# Fitting a nanobody to an XRE-family regulator

How does a binder hold on to a surface where bulky aromatic rings sit among polar and charged side chains? Rings offer broad, flat faces to lean on, while polar groups need partners to replace the water they give up. That is the problem posed by our target, a putative XRE-family transcriptional regulator from Ancylobacter. Nothing here has been tested in an experiment: the structures and outcomes are all model predictions.

The target sequence is: MPIPGFLCQAARTLLNVSQAWLWHQAAVSKKTINDFENGFLEPSDEIIGRIRRALEAGGAQFVFGEDVLGVVVYRSNEEESLSSRSAKRRTR

The starting nanobody is: EVQLQASGGGLVQAGGSLRLSCAASRSIISRYPMGWYRQAPGKQRELVASITSDGSTNYPDSVKGRFAISRDNAENTVYLQMNSLKPEDTAVYYCNTYRSPHEEFWGQGTQVTVSS

Modelled complex:
Amino acid sequence: MPIPGFLCQAARTLLNVSQAWLWHQAAVSKKTINDFENGFLEPSDEIIGRIRRALEAGGAQFVFGEDVLGVVVYRSNEEESLSSRSAKRRTR
Amino acid sequence: EVQLQASGGGLVQAGGSLRLSCAASRSIISRYPMGWYRQAPGKQRELVASITSDGSTNYPDSVKGRFAISRDNAENTVYLQMNSLKPEDTAVYYCNTYRSPHEEFWGQGTQVTVSS
Repeated sequence: MPIPGFLCQAARTLLNVSQAWLWHQAAVSKKTINDFENGFLEPSDEIIGRIRRALEAGGAQFVFGEDVLGVVVYRSNEEESLSSRSAKRRTR
Repeated sequence: EVQLQASGGGLVQAGGSLRLSCAASRSIISRYPMGWYRQAPGKQRELVASITSDGSTNYPDSVKGRFAISRDNAENTVYLQMNSLKPEDTAVYYCNTYRSPHEEFWGQGTQVTVSS
């Protein structure tokens, strides 16, 4: 199931990762990721698939239902991610 | 723990070619996406090639068509073939991977200098 660009952006926010990180992990250019997230471009299903797999490997889980469309992160990954972001400002 | 070491840099004339190597201490090359980065003096580090574990690759426009990333899982090594080199490619080149979104590993860099 291809994800929409706004869910890609939501997943990155929840994982606390950059478009550059996603570029590294999915081998999809930062420009393509940015245009996809902002609704300027719909990449091929292969490209969206690589993006989705990278985000899932990072801890995201997409939810698709008849009336539901969303993304969650595993609680331990989310807590670790948020804690790392705060620590980076002070130590790394 | 995981160690990465980039090598193969040197001095080359514009239009020339170099092949960089990034050796890993363990079987990390086949399990995680790998990237090559470069950093010129006074500039931020930038991604110049990435490869997924299943072989998909991507490059910024500045190097597309000139650089090629590949890997040899048996030797735990990732390569960067750099062709048609330009003076603006002069930088220290690094390889990198992430085991998780916040667990990143960097190697020591290798200097590439392209004379005009």

Both chains are numbered sequentially, with no antibody numbering scheme. Every swap is made in the binder, and each design is compared with its parent, the best design up to that point.

## The three CDR loops

With S56W in CDR2, is the binder predicted to become less sticky toward the target? No, stickier. The starting design has no dependable modelled position on the target, whereas this one settles with W56 against target E46 and R50. A broad indole ring can cover the carbon stretches of those charged side chains as serine cannot, which may be what steadies the complex. This design becomes the parent.

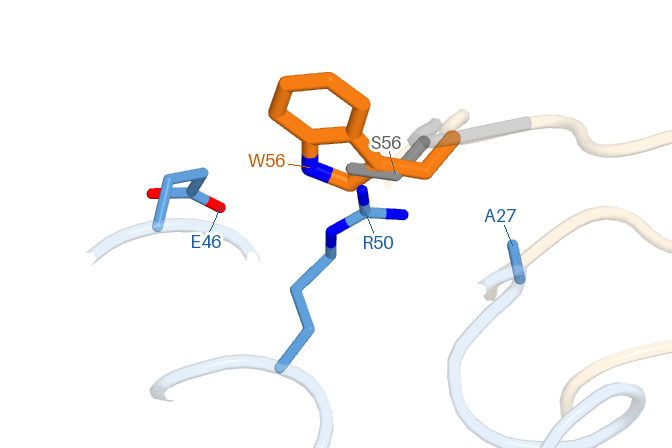
S56W is shown near target A27, E46 and R50, with the old side chain gray, the new one orange and the target's residues blue. In every panel, a dashed line is a polar contact in that particular model; the text follows the consensus of the predictions, so the two can differ.

Is predicted binding preserved, improved or reduced when P33L in CDR1, N58Y in CDR2 and P101L in CDR3 are made together? Greatly reduced. In the parent, P33 rests on target Q25, N58 hydrogen-bonds to target W23 and the backbone of target A27, and P101 nestles against target V17, W21 and G58. The variant cannot be placed reliably, and this design alone cannot say which swap is responsible.

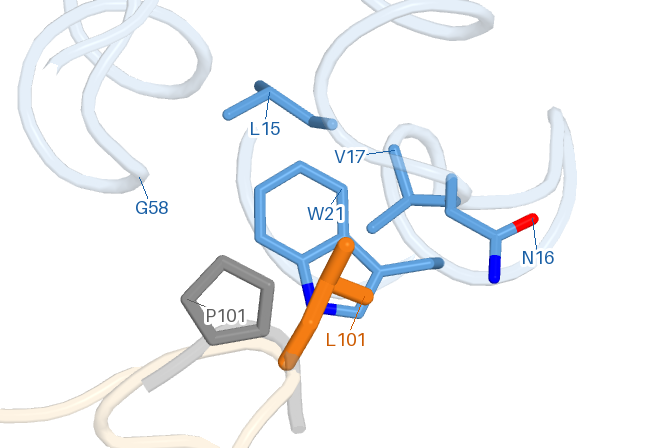
P101L is overlaid on the parent's pose beside target L15, N16, V17, W21 and G58.

What affinity change is expected for Y98W in CDR3? A decrease. Y98 lies against target W21, H24 and Q25, and with tryptophan the binding arrangement becomes uncertain. Both residues are aromatic, so the likely difficulty is fitting a larger double ring among those neighbours.

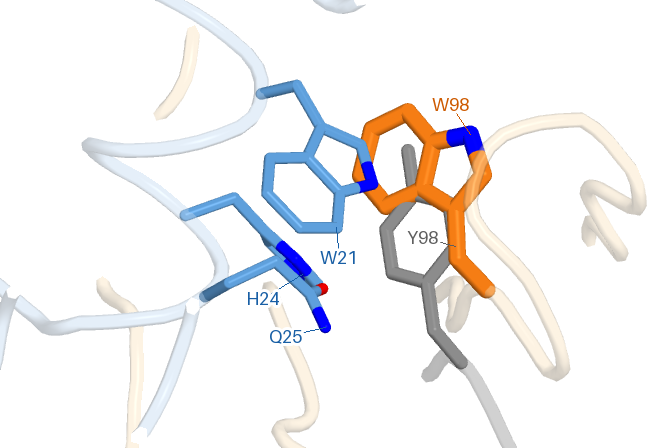
Y98W is shown with target W21, H24 and Q25.

Does P33L by itself cost us any predicted binding? Yes, a great deal. Proline touches target Q25, while the leucine design has no trustworthy fit. Leucine reaches farther and does not constrain the backbone as proline does, and either difference could matter. This swap would be enough to account for the decline of the earlier combination, so N58Y and P101L remain unjudged.

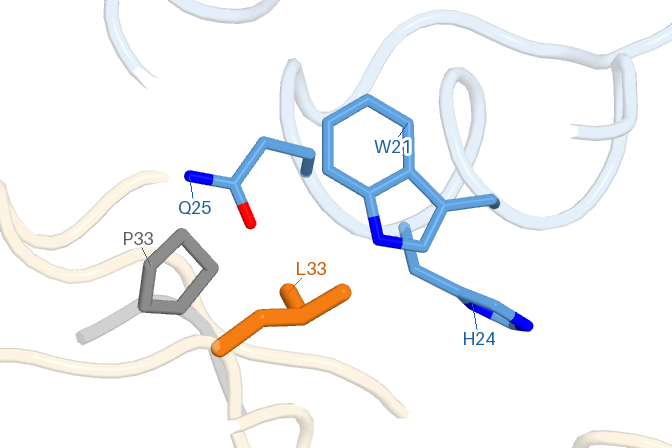
P33L is shown with target W21, H24 and Q25.

Would N96Q, at the base of CDR3, be worth keeping for binding? No, predicted binding declines sharply. N96 hydrogen-bonds to target H24, but the glutamine design has no clear placement. The amide group is the same and simply sits one carbon farther out, which suggests there is little room for extra length here.

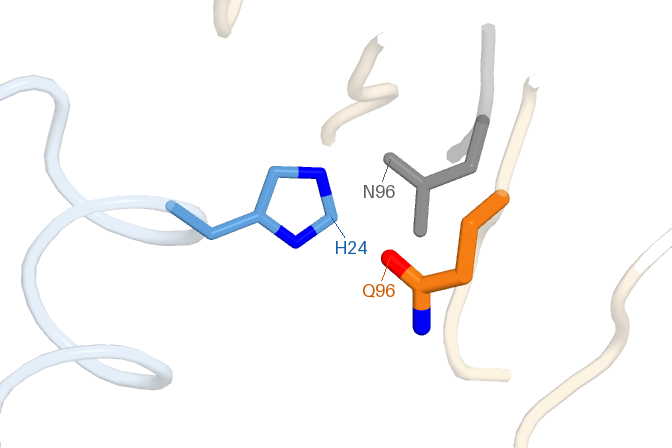
N96Q is shown beside target H24.

## The helical patches at target E46 and H24

With W56H, is the binder predicted to become less sticky? No, it is about equally sticky. Histidine gives up tryptophan's contact with target E46, but stays against target R50 and adds a hydrogen bond to it. That polar interaction may compensate for the smaller ring. With no clear gain, the parent keeps W56.

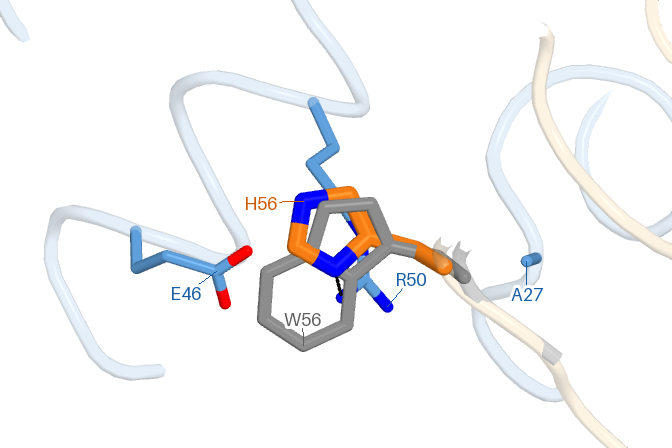
W56H is shown with target A27, E46 and R50.

Is predicted binding preserved, improved or reduced following G35V in CDR1? Reduced, and by a lot. G35 hydrogen-bonds through its backbone to target H24, and with valine the complex is no longer well defined. Valine has the same backbone groups, so a plausible explanation is that its branched side chain occupies space the histidine needs.

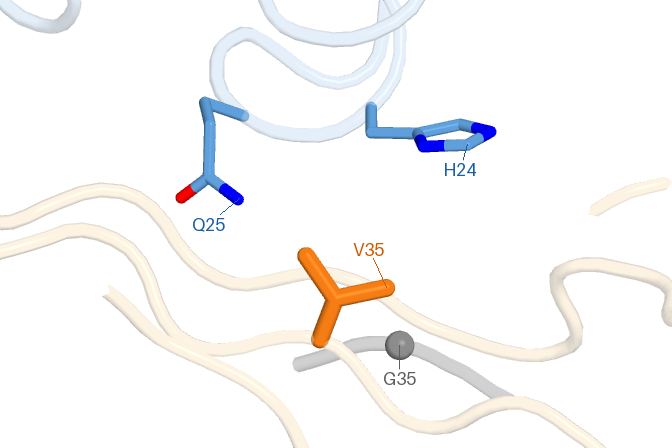
G35V is shown with target H24 and Q25.

What is the expected affinity change for W56E? A large decrease. Where tryptophan covers target E46 and R50, glutamate leaves the binder without a convincing position. It could in principle pair with the arginine, but it also brings negative charge near the target's own glutamate. Since histidine is tolerated and serine does worse than tryptophan, a flat ring seems to be what suits this spot.

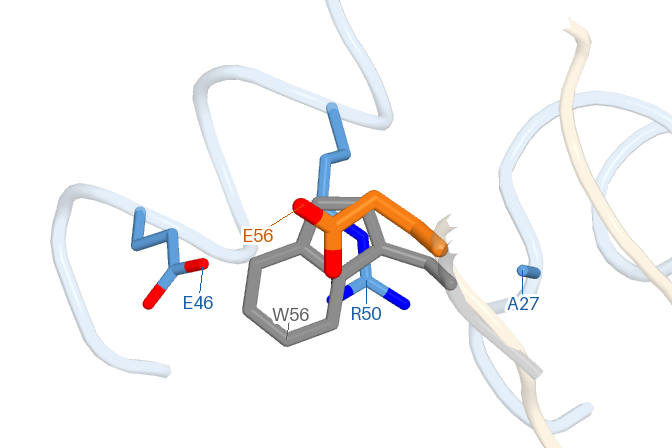
W56E is shown with target A27, E46 and R50.

Does Y98N cost us anything in modelled binding? Yes, much is lost. Tyrosine's contacts with target W21, H24 and Q25 give way to an unresolved arrangement. Asparagine is probably too small and polar to replace the ring. Together with the tryptophan result, this points to a space that suits a ring of about tyrosine's size.

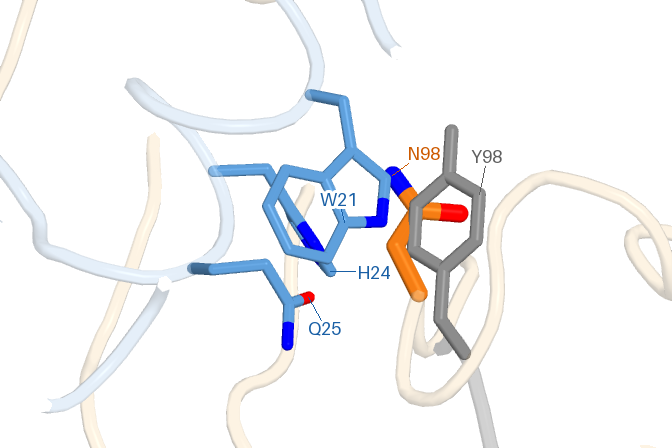
Y98N is overlaid on the parent's pose beside target W21, H24 and Q25.

If G35F were adopted, would it be worth keeping? No, computed binding falls steeply. Glycine's backbone bond to target H24 is again replaced by an uncertain fit. A phenyl ring can stack with histidine when there is room, but the valine and phenylalanine designs both suggest that there is none.

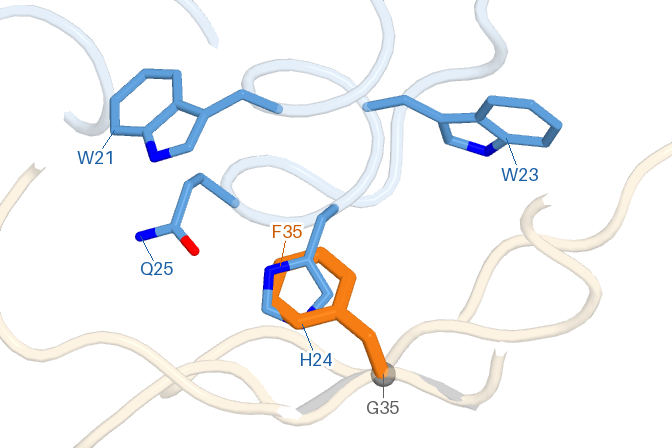
G35F is overlaid on the parent's pose beside target W21, W23, H24 and Q25.

Does P33G make the binder less sticky in the prediction? Yes, far less. Glycine removes the ring that meets target Q25, and no reliable complex emerges. Both a larger and a smaller residue now fare badly here, so proline's compact shape and its restraint on the CDR1 backbone probably matter more than bulk alone.

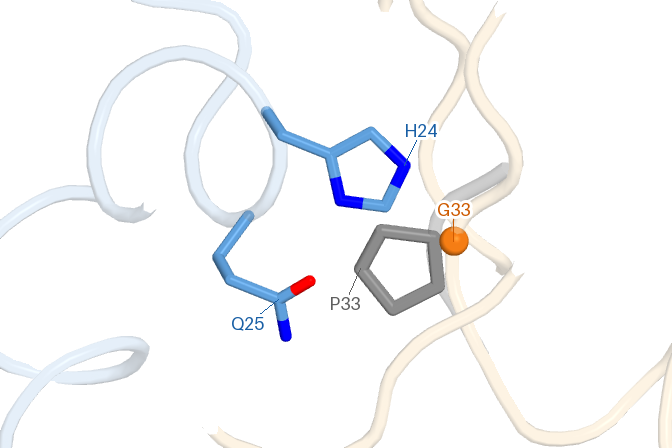
P33G is overlaid on the parent's pose beside target H24 and Q25.

## CDR3 and the strands facing target H24

Is predicted binding preserved, improved or reduced following H102V in CDR3? Preserved. H102 hydrogen-bonds to the backbone of target L15 and touches target N16, while valine makes no lasting contact. Those interactions apparently contribute little, a reminder that a hydrogen bond seen in a model need not be an important one. The parent retains H102.

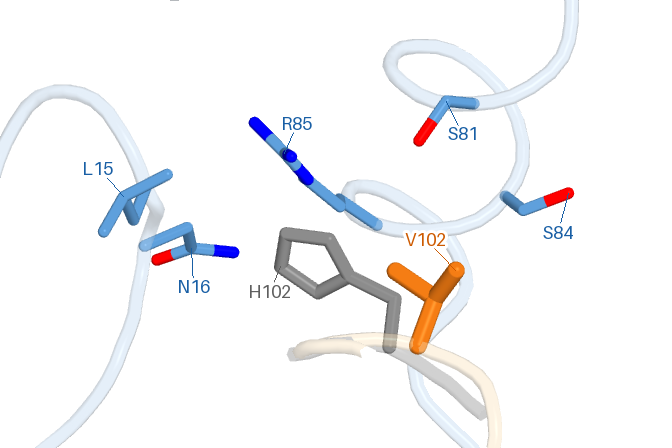
H102V is shown with target L15, N16, S81, S84 and R85.

What affinity change is expected for S50T, at the start of CDR2? A large increase. Serine simply rests against target H24. Threonine keeps that contact, hydrogen-bonds to the same residue's backbone and also reaches target A27. Nearby, binder Y37 gains a hydrogen bond to target H24, although binder N58 loses touch with target S29. The added methyl group may fill a small gap and hold the hydroxyl in a useful orientation. This design, carrying S56W and S50T, is the new parent.

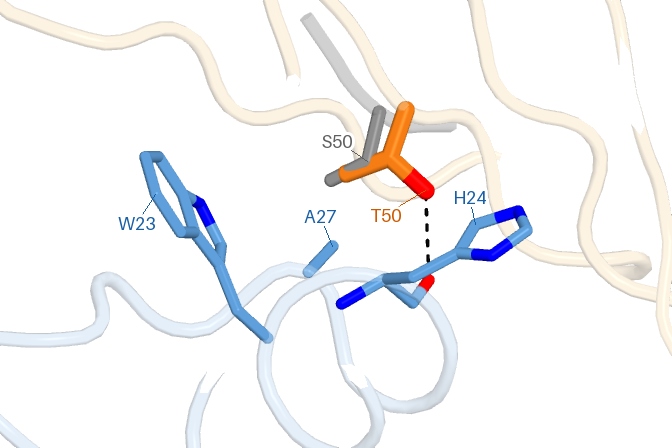
S50T is shown with target W23, H24 and A27.

Do G35I, W56M and T57G together cost us any predicted binding? Yes, the loss is large. In the parent, G35 bonds to target H24, W56 covers target E46 and R50, and T57 in CDR2 only grazes target A27. The variant has no credible placement. Isoleucine is a natural suspect given the other results at position 35, but the lost ring or a looser CDR2 could also contribute.

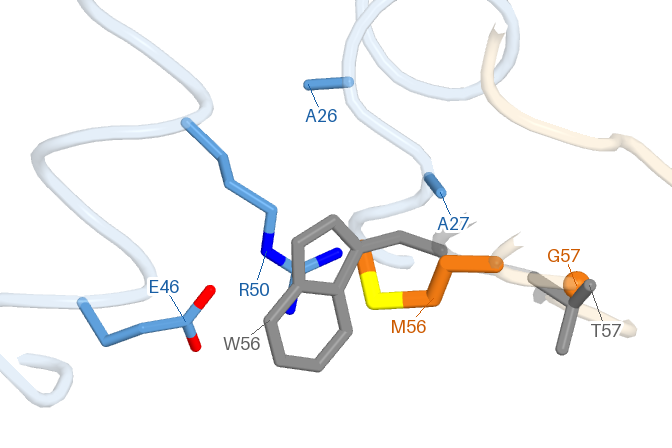
W56M and T57G are overlaid on the parent's pose beside target A26, A27, E46 and R50.

Would G35N be worth adopting for binding? No, predicted binding drops a long way. Asparagine could offer target H24 a polar partner in place of glycine's backbone bond, yet the model cannot settle on a complex. Polar, branched and aromatic replacements all fare badly, so the common problem seems to be having a side chain of that size here at all.

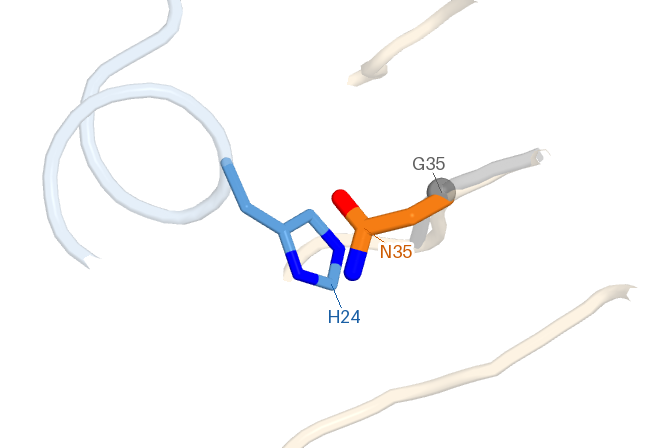
G35N is overlaid on the parent's pose beside target H24.

## The surface along target W21 and W23

With Y98F, is the binder expected to become less sticky? No, it stays about as sticky. Phenylalanine meets target W21, H24 and Q25 just as tyrosine does. The six-membered ring therefore appears to do the work, with little help from the hydroxyl. The parent is unchanged.

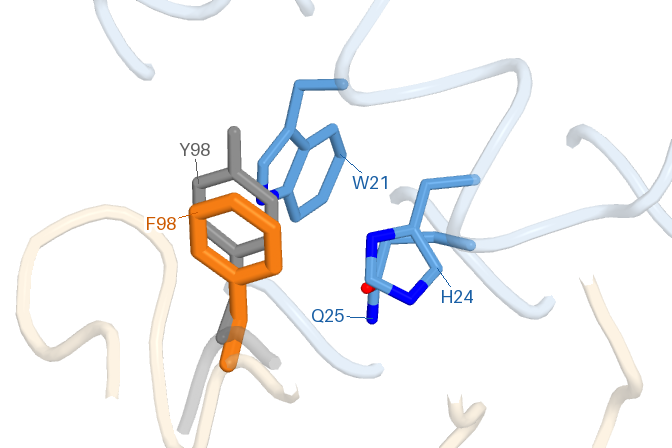
Y98F is shown with target W21, H24 and Q25.

Is modelled binding preserved, improved or reduced following N58L? Strongly reduced. N58 lies against target W23 and A27, hydrogen-bonding to the former and to the backbone of the latter. With leucine, the binder's position becomes doubtful. Leucine is close to asparagine in shape but its side chain cannot form hydrogen bonds, which suggests that the amide is what counts.

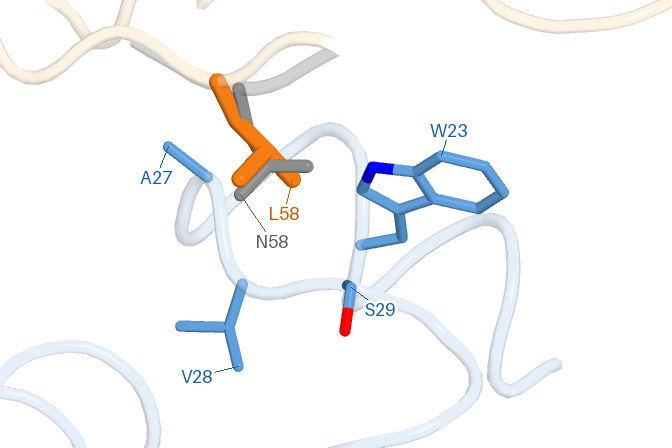
N58L is shown with target W23, A27, V28 and S29.

What affinity change is expected when R31K in CDR1 is combined with N96S and Y98F? An increase. Neither arginine nor lysine at position 31 holds a steady contact with the target. N96 only brushes target H24 in this parent, and serine does the same. F98 keeps tyrosine's neighbours, while binder Y37 gains close contact with target H24. Y98F alone makes little difference, so the gain probably involves the other swaps or the combination, but the contacts do not reveal how. All three are carried forward.

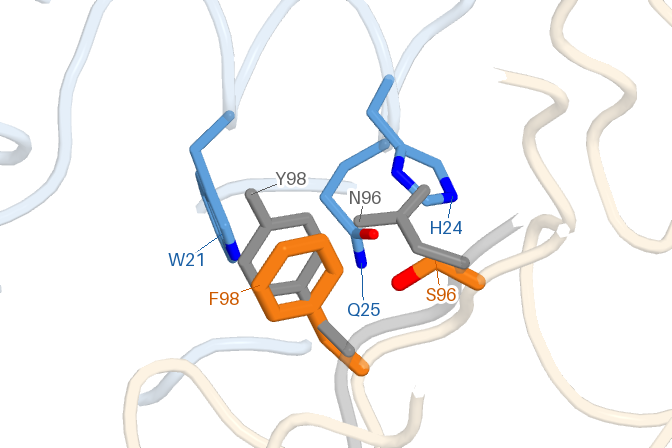
Y98F and N96S are shown with target W21, H24 and Q25.

## The whole interface

That design is the best overall, carrying R31K, S50T, S56W, N96S and Y98F. It is predicted to bind far better than the starting nanobody, though confidence in its modelled interface is only moderate.

Its sequence is: EVQLQASGGGLVQAGGSLRLSCAASRSIISKYPMGWYRQAPGKQRELVATITSDGWTNYPDSVKGRFAISRDNAENTVYLQMNSLKPEDTAVYYCSTFRSPHEEFWGQGTQVTVSS

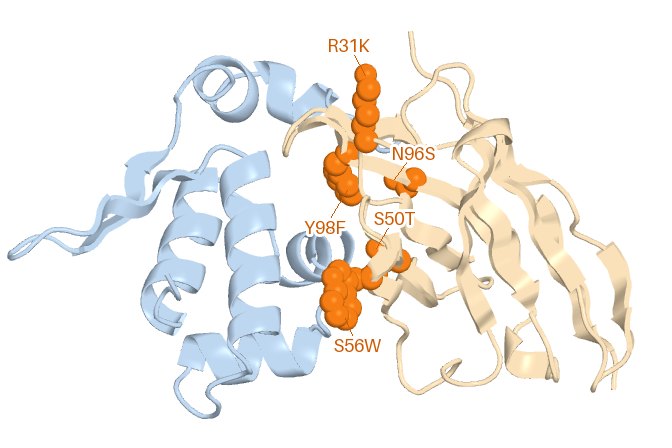
The whole final complex is shown with the target pale blue, the binder pale orange and the side chains that differ from the start as orange spheres.

What does this target want from a binder? The predictions favor a close fit around target H24. On the binder, that means proline at 33 and glycine at 35, both bonding to the histidine through their backbones, and threonine at 50, bonding to its backbone in turn. Framework Y37 and L47 complete the enclosure, though neither is tested by a swap. Position 96 appears to need a short polar side chain, and position 98 a single aromatic ring, tyrosine or phenylalanine, against target W21, H24 and Q25.

Around that centre, the predictions favor asparagine at binder position 58 for hydrogen bonds to target W23 and A27, and tryptophan or histidine at 56 to meet target R50. Binder P101 also rests on target V17, W21 and G58, though its importance is not isolated, while H102 seems dispensable. The changes to avoid are added bulk at 35, replacing the proline at 33, a longer side chain at 96, a double ring or a small polar residue at 98, glutamate at 56, and leucine in place of the amide at 58.